# A nanobody against a Polypedilum thioredoxin domain-containing protein

The target is a thioredoxin domain-containing protein from the midge Polypedilum vanderplanki, possibly a single domain of it.

Target sequence: MSDEVFQIHNETEFNDQVLSTKDSVVIGFFAPNCDSCATVNSRTQQVIEDMNGKIHMVKVNIAELSDLSKKYGVTSTPLLAVARNGEVKKKKLSGMTEMDEIQKFIEDSIGKEDE

Starting nanobody: QVQLQESGGGLVQPGGSLTLSCAASGYTSGIISAGWFRQAPGKENEGVAAINWDTGRATYADSVKGRFTISRDNAKDTVYLRMNSLKPEDTAIYYCASVAYNEERDVWRFYWGQGTQVTVSS

Predicted complex (target, then binder):
């Protein structure tokens, strides 16, 4: 479960891993040499482990994938986004956040999809 | 809101070439990306290629690099996949896909077509 964090290397992989699945995916947009990114990455992995594994995480190095990041509205790091059922949500969680904030963000983002 | 229609599939011998086309219609002004996926018998969907709608920058799966080329006709909302040096392993249903922003739902949404069959005889 925690060993399944996939690093996205290009847009083809992003589309394959994030958009072509019906599963919920948490997307971490991180910069290299960013201590707060490392902290948020670790906290997010722990939250996902606690959520029984039907939600998985991918990560994007924004320095390597700046065009992709800009297209999805990424303006700062660390930044978390959620995709579900072929849709990437506009609402993001930015900055140095705690595990309970991350969990609430994920739950709110994947919550009631019908209505 | 975005409709996609693939064409150009067929039967080809190993080493042969095909070009797939995908016509986009509907809300095409919101498209930010397009690409191709494939599903081989008994396998999961595999991303093949993607193209950035604004810059034209293309990326590919490792399995097709150097053999496949994705492109876009800016005057038409049409995406192409030129496939050279085809192998039996390339046999699959090929789906055109696009990503477009949906303002009503505040999401980037993935769209795909019905697919076109490519068969490389073994």
């Amino acid at each position: 479960m925690s060993d399944e964090v996939f690093q996205i290397h290009n847009e083809t992989e992003f589309n394959d891993q994030v958009l072509s699945t019906k599963d919920s995916v948490v997307i971490g947009f991180f910069a290299p040499n960013c201590d707060s990114c490392a902290t948020v990455n670790s906290r997010t992995q722990q939250v996902i482990e606690d959520m029984n594994g039907k939600i998985h995480m991918v990560k994007v190095n924004i320095a390597e994938l700046s065009d992709l990041s800009k297209k999805y509205g990424v303006t700062s790091t660390p930044l978390l986004a959620v995709a579900r059922n072929g849709e990437v949500k506009k609402k993001k969680l930015s900055g140095m956040t705690e595990m309970d904030e991350i969990q609430k963000f994920i739950e709110d983002s994947i919550g009631k999809e019908d209505e | 809101q975005v409709q996609l229609q693939e064409s150009g599939g067929g039967l080809v011998q190993p080493g042969g070439s095909l070009t797939l086309s995908c016509a986009a219609s509907g809300y095409t002004s919101g498209i930010i990306s397009a690409g191709w996926f494939r599903q081989a018998p008994g396998k999961e969907n595999e991303g093949v290629a993607a193209i950035n709608w604004d810059t034209g920058r293309a990326t590919y799966a490792d399995s097709v690099k150097g053999r496949f080329t994705i492109s876009r006709d800016n005057a038409k909302d049409t995406v192409y996949l030129r496939m050279n040096s085809l192998k039996p392993e390339d046999t699959a249903i090929y789906y055109c896909a696009s990503v477009a922003y949906n303002e009503e739902r505040d999401v980037w949404r993935f769209y795909w077509g019905q697919g076109t069959q490519v068969t490389v005889s073994s």

Numbering runs sequentially along each chain, without an antibody scheme. The site covers two helical stretches of the target, one carrying Glu11 to Leu19 and the other Asp67 to Tyr72, and a strand from Glu87 to Lys89 with its flanking loops. The nanobody meets the helices mainly through CDR1, CDR2 and framework residues, while CDR3 lies along the strand.

All structures and binding effects here are computed, and none has been measured. Each design is made from the best one so far, the incumbent, and compared with it.

## The Glu11 patch and the strand around Lys90

With S33Y+D106L, computed binding goes down sharply, and the model cannot place the nanobody reliably. In the starting design, CDR1 Ser33 hydrogen-bonds to target Glu11, and CDR3 Asp106 pairs its backbone with target Lys90. Tyrosine may crowd the first spot and leucine removes a charge beside a lysine, but their effects cannot be separated.

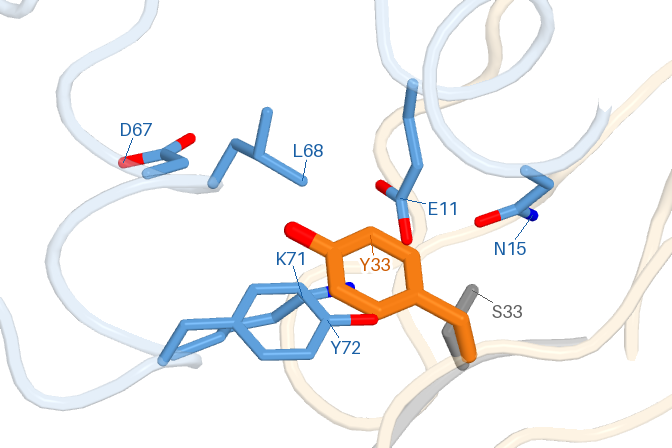
S33Y is shown on the earlier pose, with the old side chain gray, the new one orange, and target Glu11, Asn15, Asp67, Leu68, Lys71 and Tyr72 blue. Here and below, any dashes link polar atoms that lie close in one sampled model; the text counts only contacts that most of the models share.

Y101A, in CDR3, is predicted to be harmful. Tyrosine and alanine both only graze target Lys90, yet the binder's Trp108 loses its hydrogen bond to the backbone of target Lys71. The ring may therefore help by supporting the shape of CDR3.

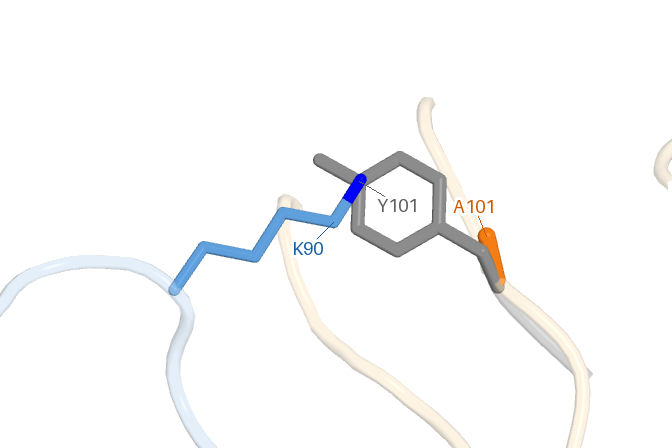
Y101A is shown with target Lys90.

The design carrying Y101W+R109K is predicted to bind far worse and has no dependable pose. The binder's Arg109 packs against target Glu87 and forms a salt bridge with it. Lysine keeps the charge with a different geometry, while tryptophan enlarges the ring near target Lys90, and either could be responsible.

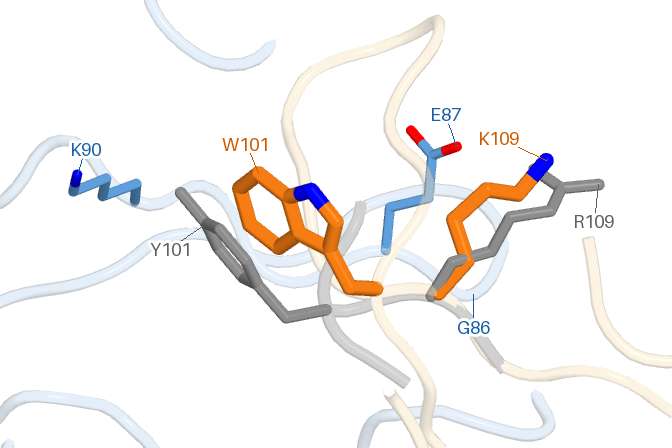
Y101W+R109K is laid onto the earlier pose, with target Gly86, Glu87 and Lys90.

For D106E+F110L, computed binding goes up, and this design becomes the incumbent. In CDR3, Glu106 keeps the backbone bond and packing with target Lys90. Leu110 still rests on target Leu19 and Ser20, but gives up the contacts with Gly86. The binder's Val99 shifts from target Tyr72 to Leu19, and its Asn52 replaces Ser33 as the hydrogen-bond partner of target Glu11. The interface appears to resettle, with neither substitution separately creditable.

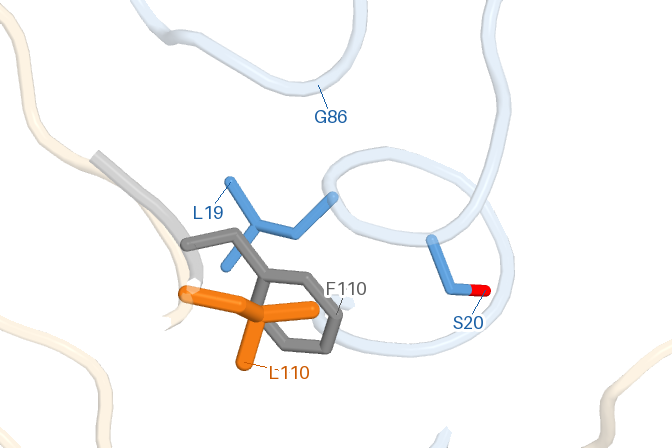
F110L is shown with target Leu19, Ser20 and Gly86.

## CDR3 against Leu19 and Ser20

L110A is predicted to be harmless, though no improvement, so leucine stays. Alanine loses the packing on target Leu19 and Ser20 but recovers the backbone bond to Gly86, and the binder's Arg109 gains a salt bridge with target Glu87. These changes may roughly cancel.

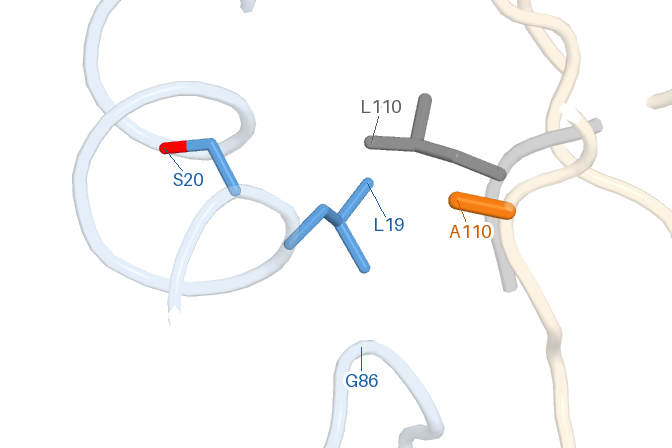
L110A is shown with target Leu19, Ser20 and Gly86.

Computed binding is likewise about level with V99P, which is not kept. The binder's valine packs on target Leu19, whereas proline only brushes Leu19 and Tyr72, and binder Trp108 adds contact with target Gly73. Close packing from position 99 seems dispensable.

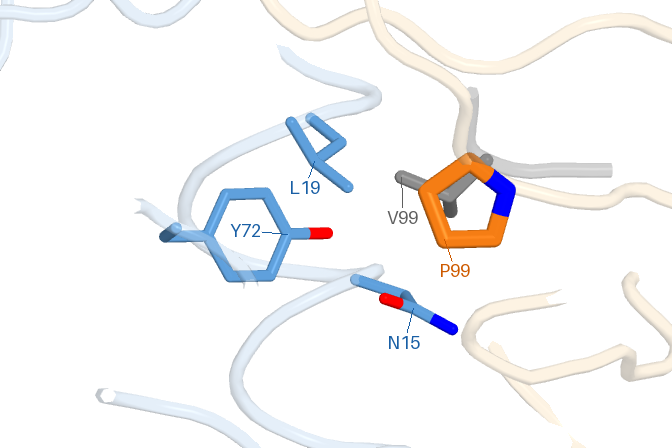
V99P is shown with target Asn15, Leu19 and Tyr72.

## CDR3 between Tyr72 and the strand

E106N+W108G is predicted to be severely harmful, leaving no reliable placement. In the incumbent, Trp108 packs on target Tyr72, Val88, Lys89 and Lys90, hydrogen-bonds to the Lys71 backbone, and pairs its own backbone with Val88. Glycine removes this bridge between helix and strand. That is a likely cause, although the loss of charge at binder position 106 is not tested apart from it.

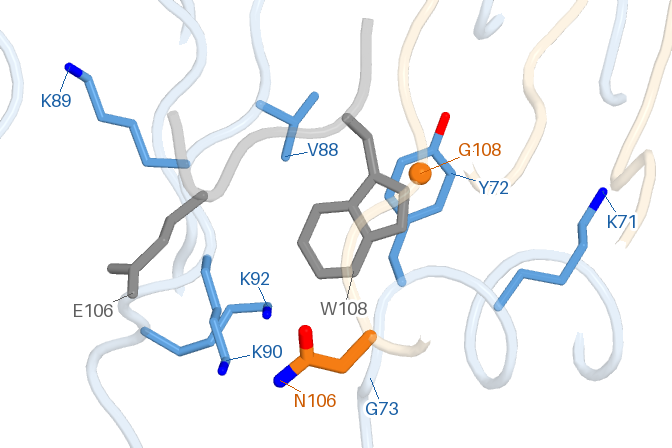
E106N+W108G is laid onto the earlier pose, with target Lys71, Tyr72, Gly73 and Val88 to Lys90, plus Lys92.

With W108Y+L110Y, the nanobody is predicted to bind much worse, and its position is uncertain. Tyrosine at binder position 108 is aromatic, but cannot reproduce the indole's shape or the placement of its hydrogen-bond donor. The other tyrosine brings a hydroxyl toward target Leu19 and Ser20, so the loss could arise at either position.

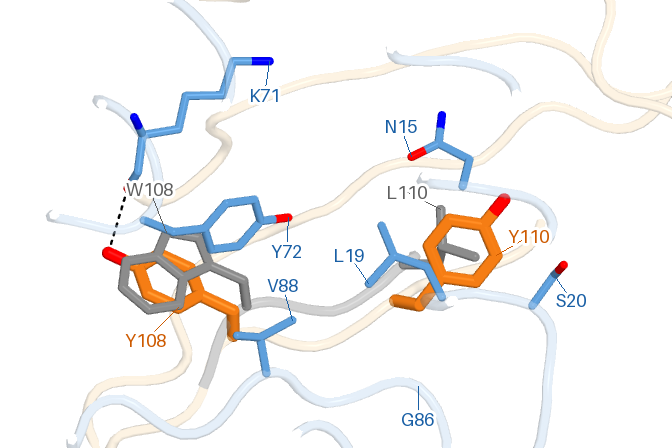
W108Y+L110Y is shown with target Asn15, Leu19, Ser20, Lys71, Tyr72, Gly86 and Val88.

Computed binding goes down with R105Q. The CDR3 arginine forms a salt bridge with target Glu87, which neutral glutamine hardly reaches. The binder's Arg109 picks up a salt bridge to the same glutamate, apparently without making up the loss.

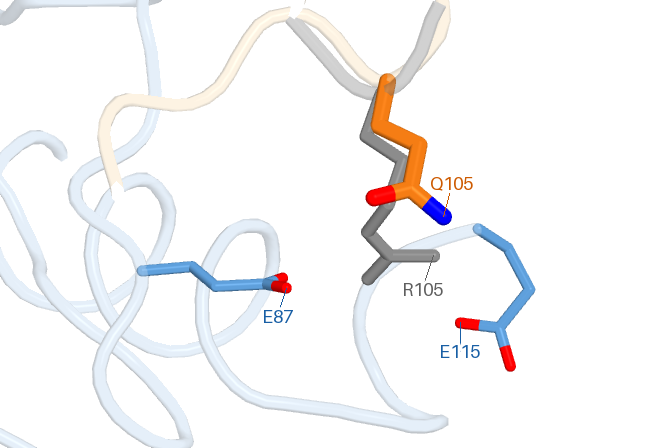
R105Q is shown with target Glu87 and Glu115.

## CDR1 and CDR2 around Lys71

I32V is predicted to be helpful and gives a new incumbent. This CDR1 residue packs on target Lys71 and Tyr72 both before and after losing a methyl group. The gains are nearby, where binder Ser33 hydrogen-bonds to target Asn15 and binder Thr55 to target Asp67. The smaller side chain may let the loops settle more closely against the helices.

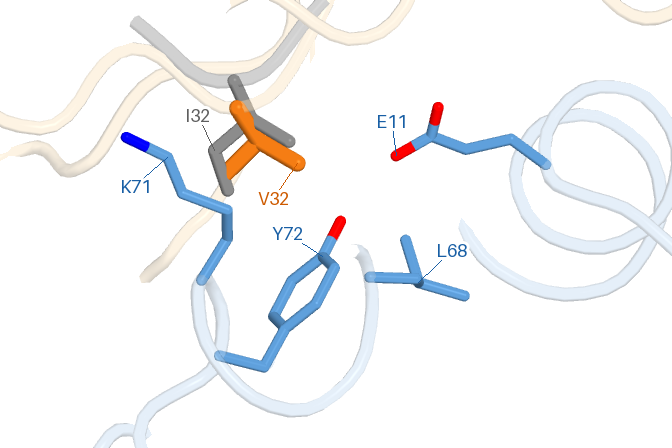
I32V is shown with target Glu11, Leu68, Lys71 and Tyr72.

Under V32S+V107I, computed binding goes down steeply, and no convincing pose emerges. Serine puts a small polar group where the binder's Val32 packs on target Lys71 and Tyr72. Isoleucine adds bulk where its Val107 lies against target Glu87, Val88 and Lys89. Either change could upset the fit.

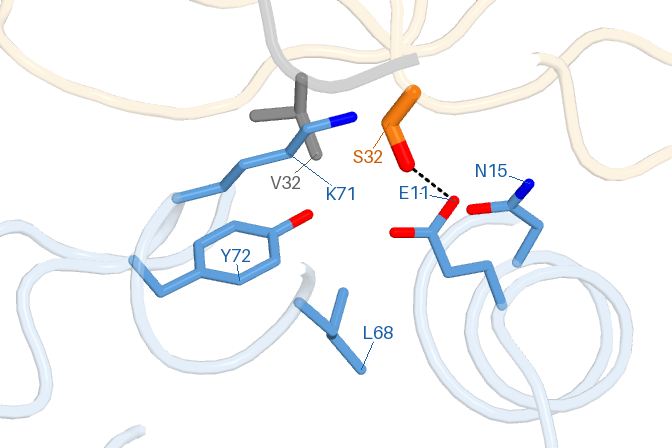
V32S is shown with target Glu11, Asn15, Leu68, Lys71 and Tyr72.

N52D, in CDR2, is predicted to be neutral, and the incumbent stands. Asparagine hydrogen-bonds to target Glu11 and packs on Glu11 and Asp67. Aspartate instead forms a salt bridge with target Lys71, while sitting close to the like charge of Glu11. Attraction and repulsion plausibly offset each other.

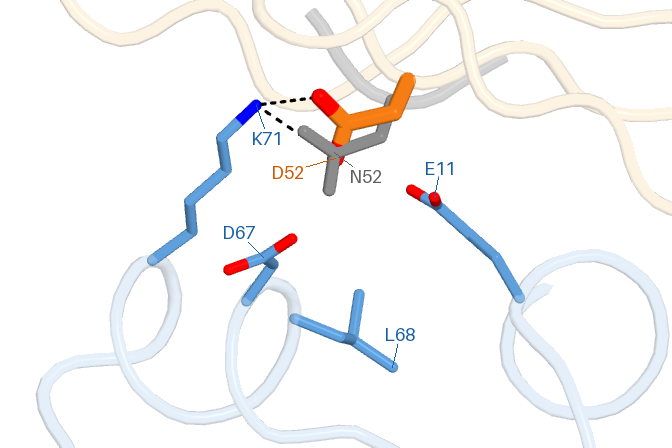
N52D is shown with target Glu11, Asp67, Leu68 and Lys71.

V32Q is predicted to bind about as well as the incumbent and is not carried forward. Glutamine keeps the packing on target Lys71 but loses Tyr72, and the binder's Ser33 switches its hydrogen bond from target Asn15 to Glu11. Position 32 seems able to accept a flexible polar side chain.

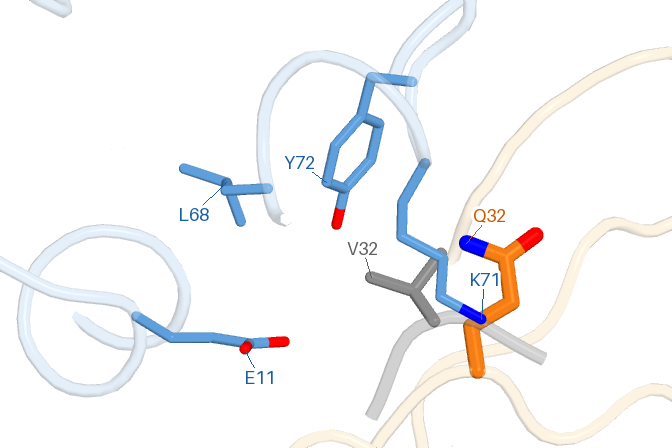
V32Q is shown with target Glu11, Leu68, Lys71 and Tyr72.

The combination I31T+N52D+N102D is predicted to bind better and takes over as the incumbent. Binder Asp52 again pairs with target Lys71 close to Glu11, and binder Ser33 now packs on and hydrogen-bonds to Glu11 while keeping its bond to Asn15. In CDR1, Thr31 loses the backbone bond that isoleucine makes to target Lys71, and CDR3 position 102 has no lasting contact before or after. Since N52D alone is neutral, the gain seems to need at least one of the other substitutions, but their contacts do not explain how.

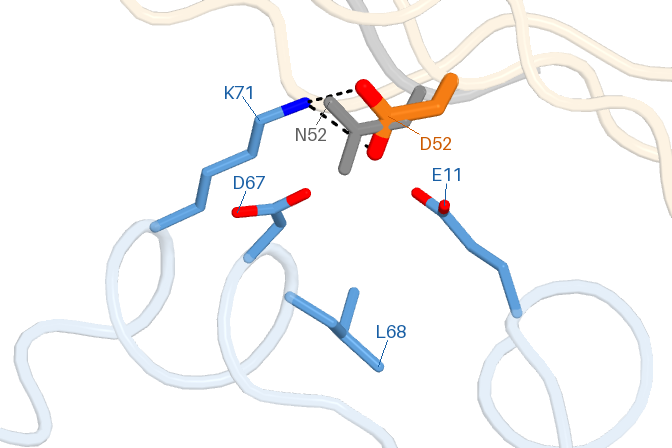
N52D is shown with target Glu11, Asp67, Leu68 and Lys71.

## Contacts along the helices and the strand

S33T+Y101H+R105K is predicted to be very harmful. Binder Thr33 only skims target Glu11 and Asn15, to which serine hydrogen-bonds. His101 loses the packing that tyrosine now makes on target Lys90, and Lys105 fails to keep the salt bridge with target Glu87. Each substitution looks conservative and each gives up a contact, though their shares of the loss are unknown.

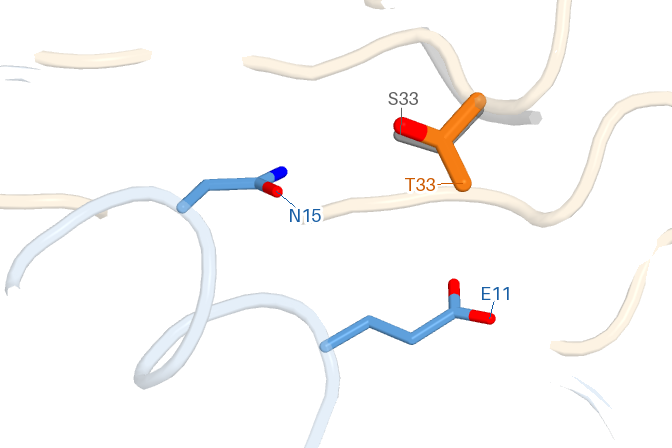
S33T is shown with target Glu11 and Asn15.

V107G alone sends computed binding far down, with no trustworthy pose remaining. The CDR3 valine packs on target Glu87 and Val88, between binder residues whose backbones pair with target Lys90 and Val88. Valine favors an extended backbone, so glycine probably both removes packing and loosens this paired segment.

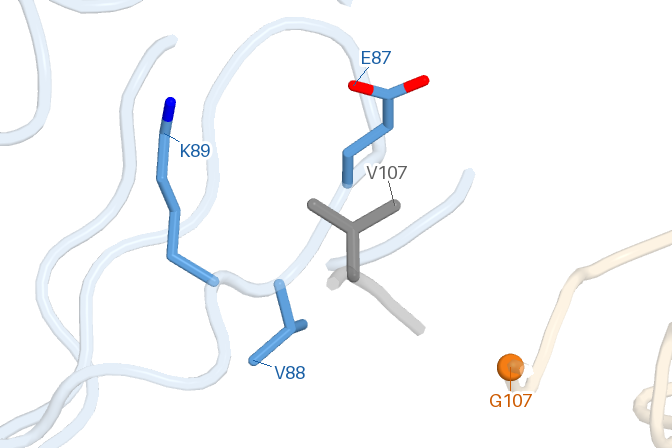
V107G is laid onto the earlier pose, with target Glu87, Val88 and Lys89.

With V32Y, the nanobody is predicted to bind worse. Tyrosine keeps the packing and backbone bond that valine now makes with target Lys71. However, binder Ser33 loses its packing on target Glu11 and its bond to Asn15, and binder Asp54 stops packing on Lys71. The ring appears to displace its neighbors.

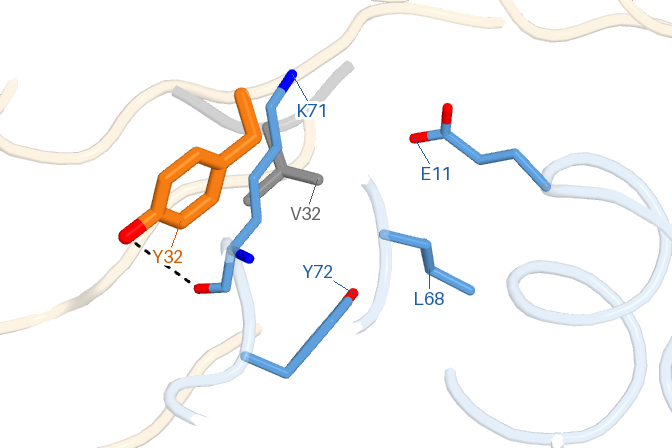
V32Y is shown with target Glu11, Leu68, Lys71 and Tyr72.

Computed binding goes down for S33D+Y101F+L110I. The binder's Phe101 retains the packing on target Lys90, and its Ile110 that on Leu19 and Ser20. Binder Asp33 still hydrogen-bonds to target Asn15, but replaces the bond to Glu11 with a nearby like charge. That repulsion is the likeliest cause, though it is not isolated.

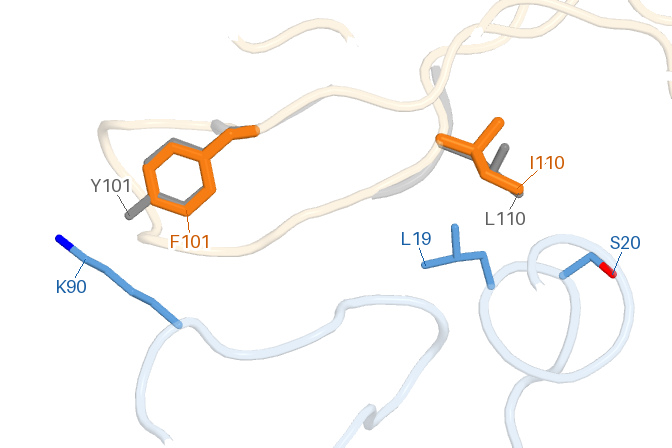
Y101F+L110I is shown with target Leu19, Ser20 and Lys90.

V32W is predicted to bind far worse. Tryptophan still packs on target Lys71 but loses the backbone bond to it. Binder Ser33 gives up the same contacts as with tyrosine, and binder Ala50 stops packing on target Thr12. The larger ring seems to spread the disturbance further.

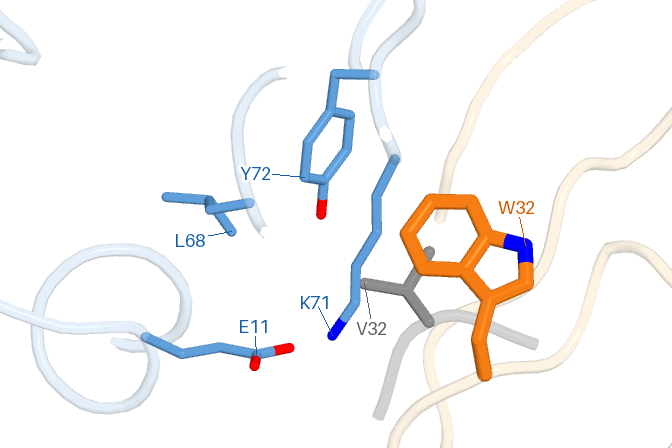
V32W is shown with target Glu11, Leu68, Lys71 and Tyr72.

## The whole interface

The best design overall carries I31T+I32V+N52D+N102D+D106E+F110L. It is predicted to bind far better than the starting nanobody, with a confidently modelled interface.

Final nanobody: QVQLQESGGGLVQPGGSLTLSCAASGYTSGTVSAGWFRQAPGKENEGVAAIDWDTGRATYADSVKGRFTISRDNAKDTVYLRMNSLKPEDTAIYYCASVAYDEEREVWRLYWGQGTQVTVSS

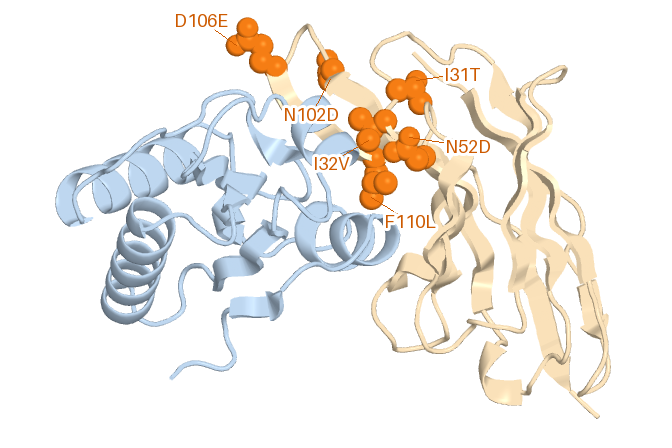
The final complex is shown with the target pale blue, the binder pale orange, and side chains that differ from the start as orange spheres.

Along the target's strand, the predictions favor a CDR3 that pairs its backbone with Val88 and Lys90. Keep binder Val107 against the strand and Trp108 bridging to target Lys71 and Tyr72, although tryptophan is only ever replaced alongside another substitution. They also favor Arg105 facing target Glu87 and tyrosine over alanine at binder position 101. Binder positions 99 and 110, near target Leu19, are more forgiving, accepting proline and alanine respectively.

At the helices, the predictions favor compact valine at binder position 32, with glutamine tolerated, and a small hydrogen-bonding serine at 33 for target Glu11 and Asn15. Binder Asp52 and Asp54 form salt bridges with target Lys71, though Asp52 brings no predicted gain alone. Binder Phe37, Gly47, Ala50 and Thr59 contact the target from Asn10 to Ser20, but are never varied.

The clearest things to avoid are aromatic bulk at binder position 32, glycine at 107, and loss of the arginine at 105. An acid at 33, beside target Glu11, is also suspect.